# Side-chain changes in a minibinder against a MarR family regulator

The target is a MarR family transcriptional regulator from Thermodesulfobacteriota.

Target sequence: MSFIMTESLAFIVYRTAMKLRTEMLRRLKPFGVTPEQWLVLDCLAEQDGVSQRELAGRTFKDNPATTRILDKLMALGLIRRDDNNTDRRAFFIVITDKGRDLRDRILPIAEEMNEDAGRGISVENKTRLFALMNHLQKNMDGQ

Starting binder: SKEEKRRRKEYLVEFLRGAAQVLLDQAAEIAADDDLSDIDLDEIEYLESKARTFQKQAAKLAKEIANE

This is the structural model for those sequences.
């Protein structure tokens, strides 16, 4: 392995993220949703009835990717669109009873994975890790 | 500078090849399961397709470096 590949912050973060995502995919298998679909369901369970733009801003910050995920969730009956009476082109994204039930059944699985991923890492070091990741992101923003 | 631009290309080639291998390793890990769902199959195809794209981009950059 080259020096760059063993010392690159970008590569270490990328590889870690992919490993965590693949493990979450494996754990979500009984529920028939992807990690991205789970994220949207969890966000809506916390704050329902939001516009697609608002949801994209809270999750992926990418409107085309968010649209694709919402289409699949609607096809599964986990979310729906509610029309705005004052503007027929405006709509809000609403989690269904089926979607909320599924989110509630996945939540303990997600909590367990988070606990497993953090096993052996102190609360202090987890706090430092979050701060360091935020710092890297801010450096890329040119601030 | 010309040397700095060359170093950036060399770094990107190494990153793309490493990232492609990560994606292929993850696809192989999913594929090793005896009970593959439709989601698993879609994910394998997505990961392998993305790895092929990274490999193609790395090969293009490597040829540019070799031709300088």
């Amino acid at each position: 392995m080259s020096f760059i590949m063993t010392e690159s912050l970008a590569f270490i973060v990328y590889r870690t993220a992919m490993k965590l995502r693949t493990e979450m995919l494996r754990r979500l298998k009984p529920f028939g949703v992807t990690p991205e679909q789970w994220l949207v369901l969890d966000c809506l369970a916390e704050q329902d009835g939001v516009s697609q733009r608002e949801l994209a801003g809270r999750t992926f910050k990418d409107n085309p990717a968010t649209t694709r995920i919402l289409d699949k969730l609607m096809a599964l009956g986990l979310i729906r669109r509610d029309d705005n009476n004052t503007d027929r082109r405006a709509f809000f994204i609403v989690i269904t009873d089926k979607g909320r039930d599924l989110r509630d059944r996945i939540l303990p699985i997600a909590e367990e994975m988070n606990e497993d991923a953090g096993r052996g890492i102190s609360v202090e070091n987890k706090t430092r890790l979050f701060a360091l990741m935020n710092h890297l992101q801010k450096n890329m923003d040119g601030q | 500078s010309k040397e700095e631009k060359r170093r950036r290309k060399e770094y990107l080639v190494e990153f793309l090849r490493g990232a492609a291998q990560v994606l292929l390793d993850q696809a192989a890990e999913i594929a090793a399961d005896d009970d593959l769902s439709d989601i698993d199959l879609d994910e394998i195809e997505y990961l392998e397709s993305k790895a092929r794209t990274f490999q193609k981009q790395a090969a293009k950059l490597a040829k540019e470096i070799a031709n300088e």

All structures and binding outcomes here are computed predictions, not measurements.

## 1. Binder positions 10, 18 and 26

The first design puts leucine in place of Glu10, alanine in place of Gly18 and glutamate in place of Gln26, all in the binder's first helix. Glu10 has no steady target contact, Gly18 grazes target Phe11, and Gln26 packs against and hydrogen-bonds to target Thr22. The predicted outcome is a large gain of affinity, and this becomes the working design.

Ala18 packs against target Met5 and Phe11, and binder Tyr11 and Phe15 also reach Met5. Glu26 keeps the hydrogen bond and adds contact with target Met18, while Leu10 makes no lasting contact. Alanine may fill a small gap and steady the helix, but the changes share the credit.

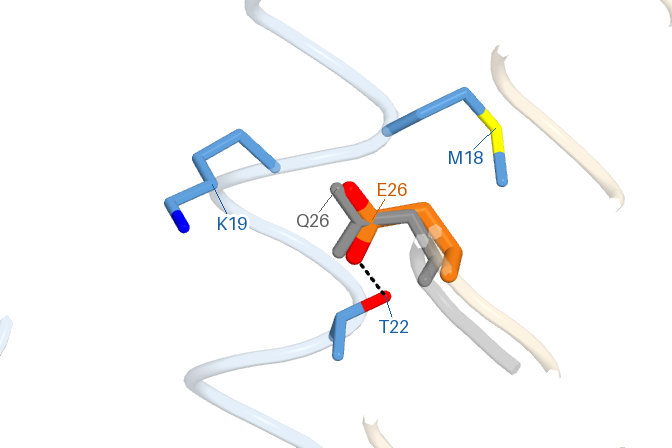
Glutamate in place of Gln26 near target Met18, Lys19 and Thr22, with the old side chain gray, the new one orange and target residues blue. Throughout, dashed lines are the polar contacts of just the one model drawn; the text goes by what most predictions agree on, which may be fewer bonds.

## 2. Binder positions 14, 15 and 43

This design has alanine in place of Glu14, valine in place of Phe15 and asparagine in place of Glu43. Glu14 hydrogen-bonds to target Ser2, and Phe15 rests on target Met5, Ala10 and Phe11. Glu43, in the second helix, forms a salt bridge with target Arg21 and touches Leu25. The resulting binder is predicted to be much looser than the working design.

No reliable bound arrangement emerges. Losing an aromatic ring and a salt bridge together is a plausible cause.

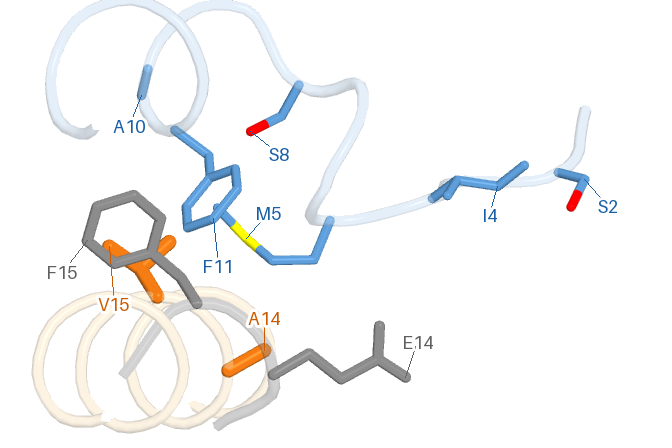
Valine in place of Phe15 and alanine in place of Glu14, with target Ser2, Met5, Ala10 and Phe11.

## 3. Binder positions 37 and 40

Threonine goes in place of loop residue Ser37, which brushes target Lys29, and methionine in place of Asp40, which forms a salt bridge with that lysine. The pair appears favorable to predicted binding and is carried forward.

Both new side chains pack against target Lys29, and binder Glu29 gains packing against target Arg26. Covering the lysine's hydrocarbon stem may be worth more than an exposed salt bridge.

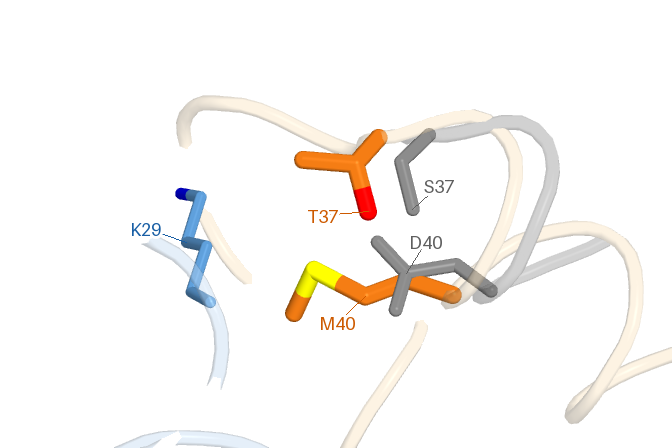
Methionine in place of Asp40 and threonine in place of Ser37, beside target Lys29.

## 4. Binder position 11

The single change is phenylalanine in place of Tyr11, which lies against target Ile4 and Met5 and hydrogen-bonds to Ser8. Relative to the working design, the computed binding outcome is a loss.

The new ring touches target Phe3 and Met5, giving up Ile4 and Ser8. Binder Glu14 loses its bond to target Ser2, although binder Phe15 and Glu43 pick up contacts. The tyrosine hydroxyl probably helps position the ring against the target's N-terminal segment.

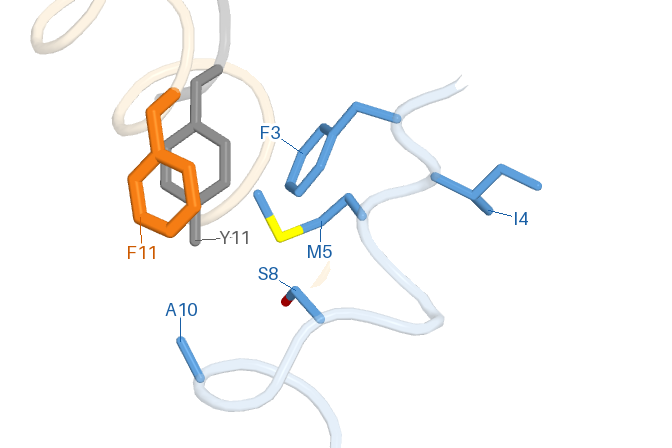
Phenylalanine in place of Tyr11, with target Phe3, Ile4, Met5 and Ser8.

## 5. Binder positions 18, 26 and 46

This design takes serine in place of Ala18, methionine in place of Glu26 and phenylalanine in place of Tyr46. Ala18 contacts target Met5 and Phe11, Glu26 contacts target Met18 and Thr22, and Tyr46 has no steady partner. With these changes, the complex is expected to form less readily.

Ser18 retains only target Phe11, Met26 packs without the hydrogen bond to Thr22, and Phe46 remains unengaged. Binder Tyr11, Glu14 and Glu29 also lose contacts. Either the polar serine in a nonpolar spot or the removal of the carboxylate could be responsible.

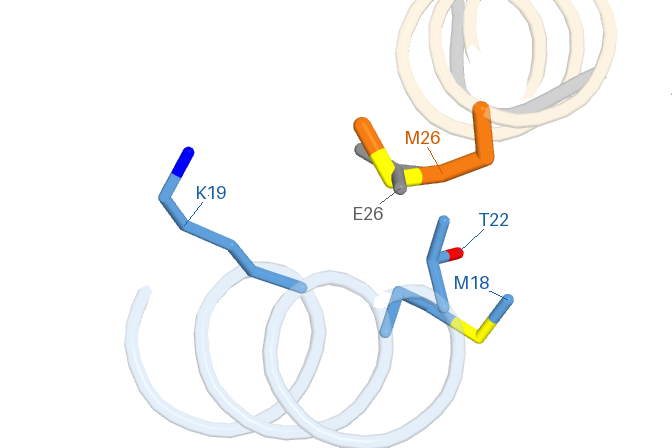
Methionine in place of Glu26, with target Met18, Lys19 and Thr22.

## 6. Binder position 18

Here phenylalanine stands in place of Ala18, whose methyl group meets target Met5 and Phe11. The swap is predicted to leave a much weaker binder.

The ring keeps both contacts and adds target Ile4, so more contact is not necessarily better. The space probably accommodates a methyl group but not a ring.

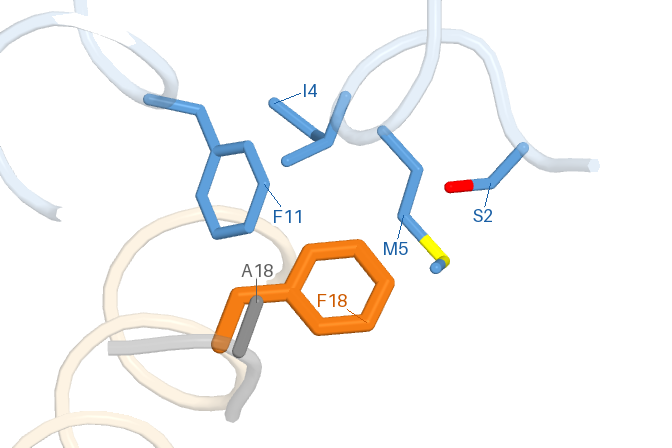
Phenylalanine in place of Ala18, with target Ile4, Met5 and Phe11.

## 7. Binder positions 41, 50 and 64

The second helix receives lysine in place of Leu41, glutamine in place of Lys50 and lysine in place of Glu64. None of the original residues contacts the target steadily. The prediction is essentially no change in affinity, and the working design stays as it is.

The replacements are equally uninvolved, which likely explains the tolerance.

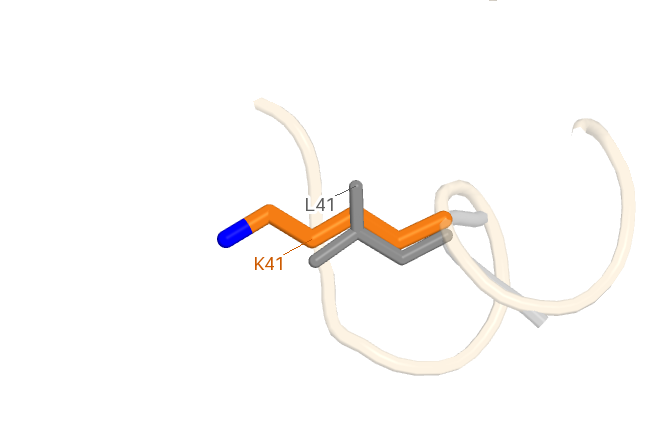
Lysine in place of Leu41, with no target residue near enough to draw.

## 8. Binder positions 14, 15, 23 and 43

The changes are lysine in place of Glu14, valine in place of Phe15, valine in place of Leu23 and leucine in place of Glu43. On the target, Glu14 bonds to Ser2, Phe15 covers Met5, Ala10 and Phe11, Leu23 touches Met18, and Glu43 meets Arg21 and Leu25. The resulting binder is modeled as far looser than the working design.

As in design 2, the complex cannot be placed with confidence. Both designs shrink Phe15 and remove the acids at 14 and 43, so these effects cannot be separated.

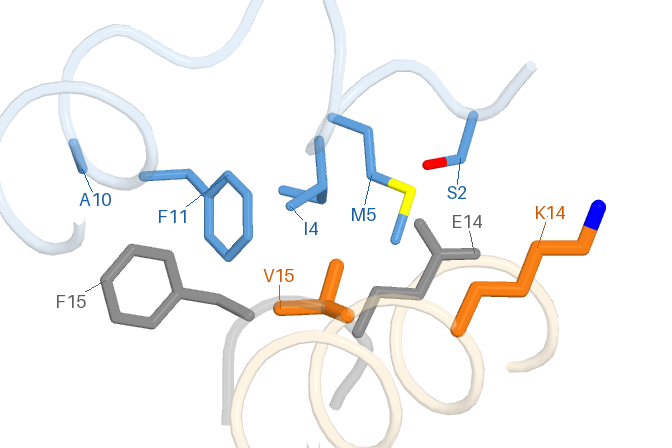
Valine in place of Phe15 and lysine in place of Glu14, with target Ser2, Met5, Ala10 and Phe11.

## 9. Binder position 26

This design tests histidine in place of Glu26, which packs against target Met18 and hydrogen-bonds to Thr22. The change seems unfavorable to predicted binding.

His26 preserves both interactions and also touches target Lys19, so lost contacts do not explain the result. A negative charge may suit the neighborhood of that lysine better than a largely neutral ring.

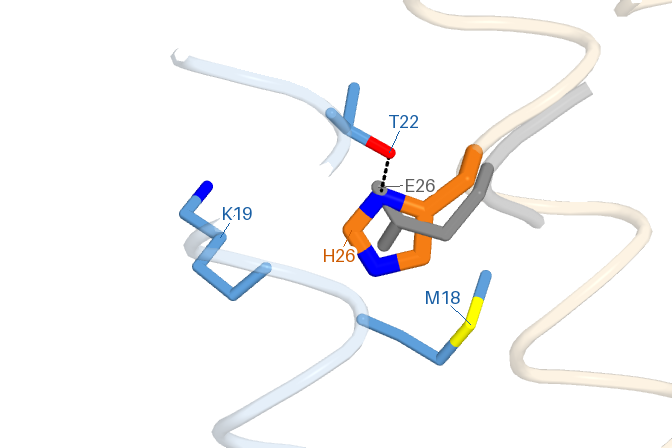
Histidine in place of Glu26, with target Met18, Lys19 and Thr22.

## 10. Binder positions 11, 26, 39 and 47

The binder takes arginine in place of Tyr11, arginine in place of Glu26, valine in place of Ile39 and asparagine in place of Leu47. On the target, Tyr11 engages Ile4, Met5 and Ser8, Glu26 engages Met18 and Thr22, Ile39 rests on Gly32 and Val33, and Leu47 skims Met18. Against the working design, the computed binding outcome is a large loss.

Arg11 reaches only target Phe3. Arg26 loses the hydrogen bond and brings positive charge near target Lys19, Val39 gives up Val33, and Asn47 remains marginal. Binder Phe15 and Leu23 also shed contacts, so the damage is probably spread over several sites.

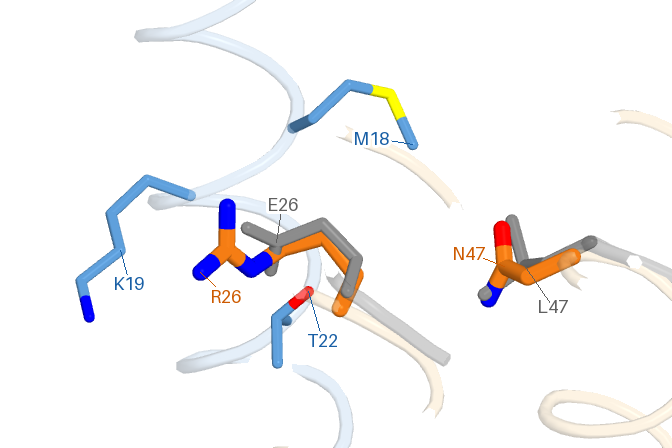
Arginine in place of Glu26 and asparagine in place of Leu47, with target Met18, Lys19 and Thr22.

## 11. Binder position 29

The first helix receives lysine in place of Glu29, which packs against target Arg26 and forms a salt bridge with it. The complex is predicted to form more readily, and the change joins the working design.

The binder's new Lys29 packs against target Thr22 but lies near the like charge of target Lys19. The packing may help, yet the contacts do not readily explain why giving up a salt bridge pays.

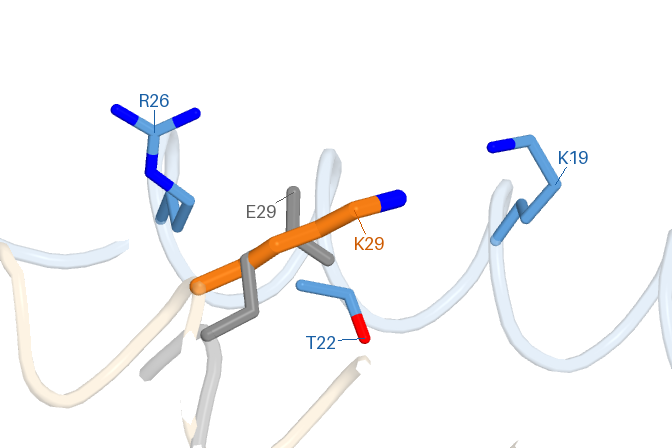
Lysine in place of Glu29, with target Lys19, Thr22 and Arg26.

## 12. Binder positions 23, 43, 46 and 48

This design combines asparagine in place of Leu23, aspartate in place of Glu43, lysine in place of Tyr46 and arginine in place of Glu48. Leu23 touches target Met18, Glu43 meets target Arg21 and Leu25, and the other two lack steady partners. Swapping these in is expected to give a stronger binder, and all four are kept.

Asn23 hydrogen-bonds to target Tyr14, while Asp43 preserves the salt bridge and the Leu25 contact. Lys46 and Arg48 make no lasting contact. The new hydrogen bond is a plausible contributor, though it is not tested alone.

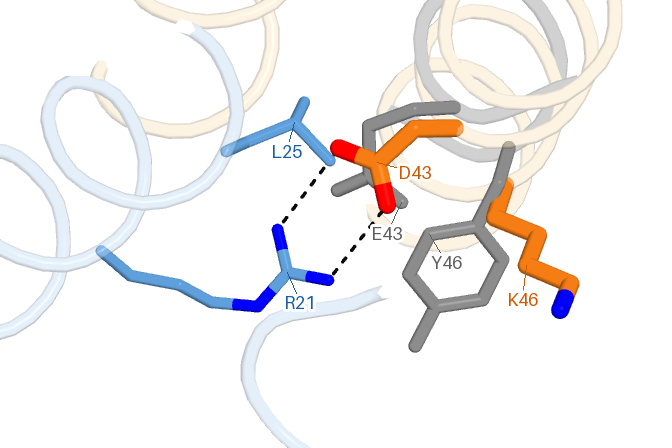
Aspartate in place of Glu43 and lysine in place of Tyr46, with target Arg21 and Leu25.

## 13. Binder position 43

The change is proline in place of Asp43, the partner of target Arg21 and Leu25. The predicted outcome is a large loss of affinity.

Pro43 still touches Leu25, but the salt bridge is gone, and extra packing by binder Tyr11 and Phe15 does not compensate. Proline may also distort the second helix, so the missing charge need not be the whole cause.

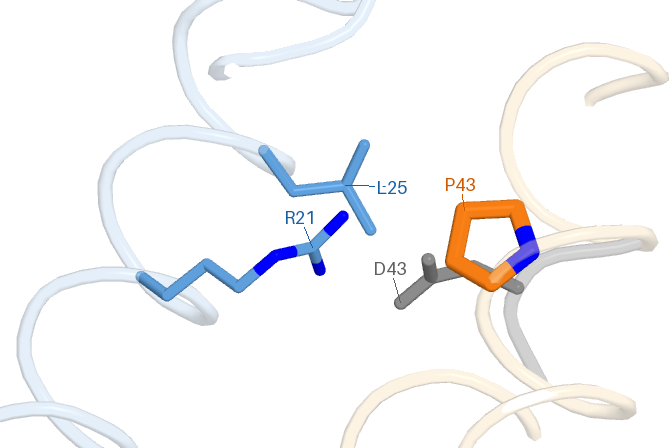
Proline in place of Asp43, with target Arg21 and Leu25.

## 14. Binder position 50

This design has methionine in place of Lys50, which has no steady target contact. The resulting binder is predicted to be about as tight as the working design, and the change is not adopted.

Met50 finds no partner either. As with glutamine in design 7, this position appears to contribute little.

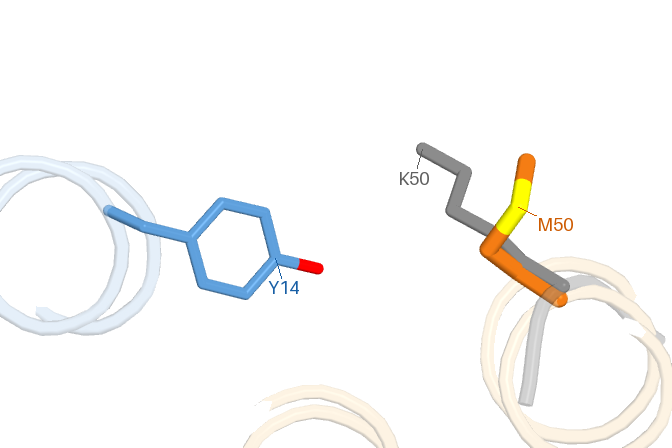
Methionine in place of Lys50, with target Tyr14.

## 15. Binder positions 30 and 35

Arginine goes in place of Ile30, which packs against target Thr22 and Leu25, and glutamine in place of loop residue Asp35, which touches target Lys29 and makes a backbone hydrogen bond to it. The pair appears strongly unfavorable to predicted binding.

Arg30 keeps the packing and hydrogen-bonds to Thr22, but approaches the positive target Arg21. Gln35 retains only the backbone bond, and binder Val22 and Glu26 each lose a contact. Adding a positive charge and removing a negative one probably both suit this basic surface poorly.

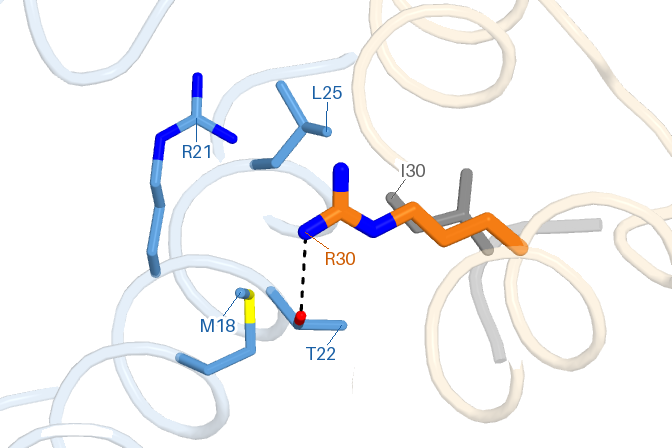
Arginine in place of Ile30, with target Arg21, Thr22 and Leu25.

## 16. Binder position 14

The change is aspartate in place of Glu14, which hydrogen-bonds to target Ser2 and touches Ile4. Compared with the working design, the computed binding outcome is a wash, and Glu14 stays.

The shorter acid keeps Ile4 but loses Ser2, suggesting that this hydrogen bond is worth little.

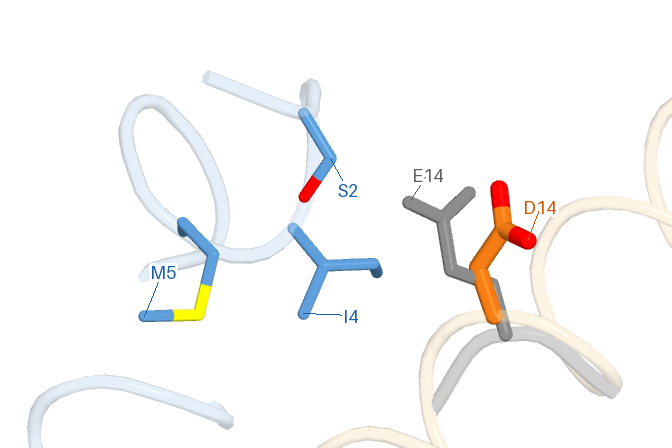
Aspartate in place of Glu14, with target Ser2, Ile4 and Met5.

## 17. Binder positions 19 and 26

This design puts proline in place of Ala19, which rests on target Tyr14, and isoleucine in place of Glu26, which contacts target Met18 and Lys19 and hydrogen-bonds to Thr22. The complex is expected to form far less readily.

Pro19 still touches Tyr14, while Ile26 packs against Met18 and Thr22 without the hydrogen bond or the Lys19 contact. Binder Tyr11 loses target Ser8, and binder Phe15 loses target Phe11. A proline-induced bend in the first helix could explain these distant losses, and removing the acid may add to the cost.

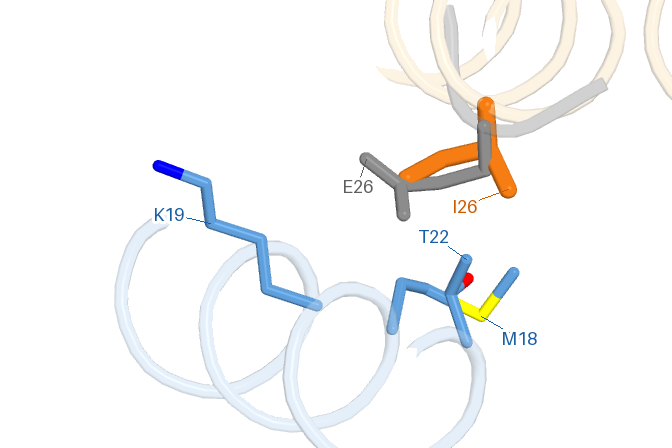
Isoleucine in place of Glu26, with target Met18, Lys19 and Thr22.

## The final design and what the target favors

The best design overall is design 12, which also carries the changes from designs 1, 3 and 11. Its modeled interface is confident, and it is predicted to bind far better than the starting binder.

Final binder: SKEEKRRRKLYLVEFLRAAAQVNLDEAAKIAADDDLTDIMLDDIEKLRSKARTFQKQAAKLAKEIANE

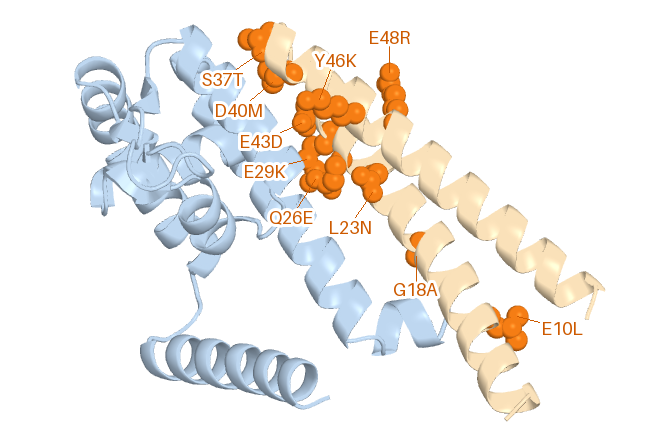
The final complex, with the target pale blue, the binder pale orange and the side chains that differ from the start as orange spheres.

Along the binder's first helix, the predictions favor tyrosine at 11, reaching target Ile4 and Ser8, and small alanine at 18, against target Phe11. Phe15 and Ala19 seem worth keeping, although neither is changed alone. Val22, never varied, packs against target Phe11, Tyr14, Arg15 and Met18. Further along, the favored residues are asparagine at 23 for target Tyr14, glutamate at 26 near target Lys19 and Thr22, lysine at 29 and nonpolar isoleucine at 30.

In the loop and second helix, the favored design surrounds target Lys29 with binder Asp33, Asp35, Thr37 and Met40, mixing charge with packing. It also sets Ile39 against target Gly32 and Val33, and an acid at 43 against target Arg21. Binder positions 41, 50 and 64 appear tolerant.

The predictions argue against bulk at binder position 18, loss of the hydroxyl at 11, replacement of the acids at 26 and 43, and proline in the contacting helices. Designs with arginine at 26 or 30 also fare poorly, though the lysine at 29 shows that positive charge near this basic surface must be judged position by position.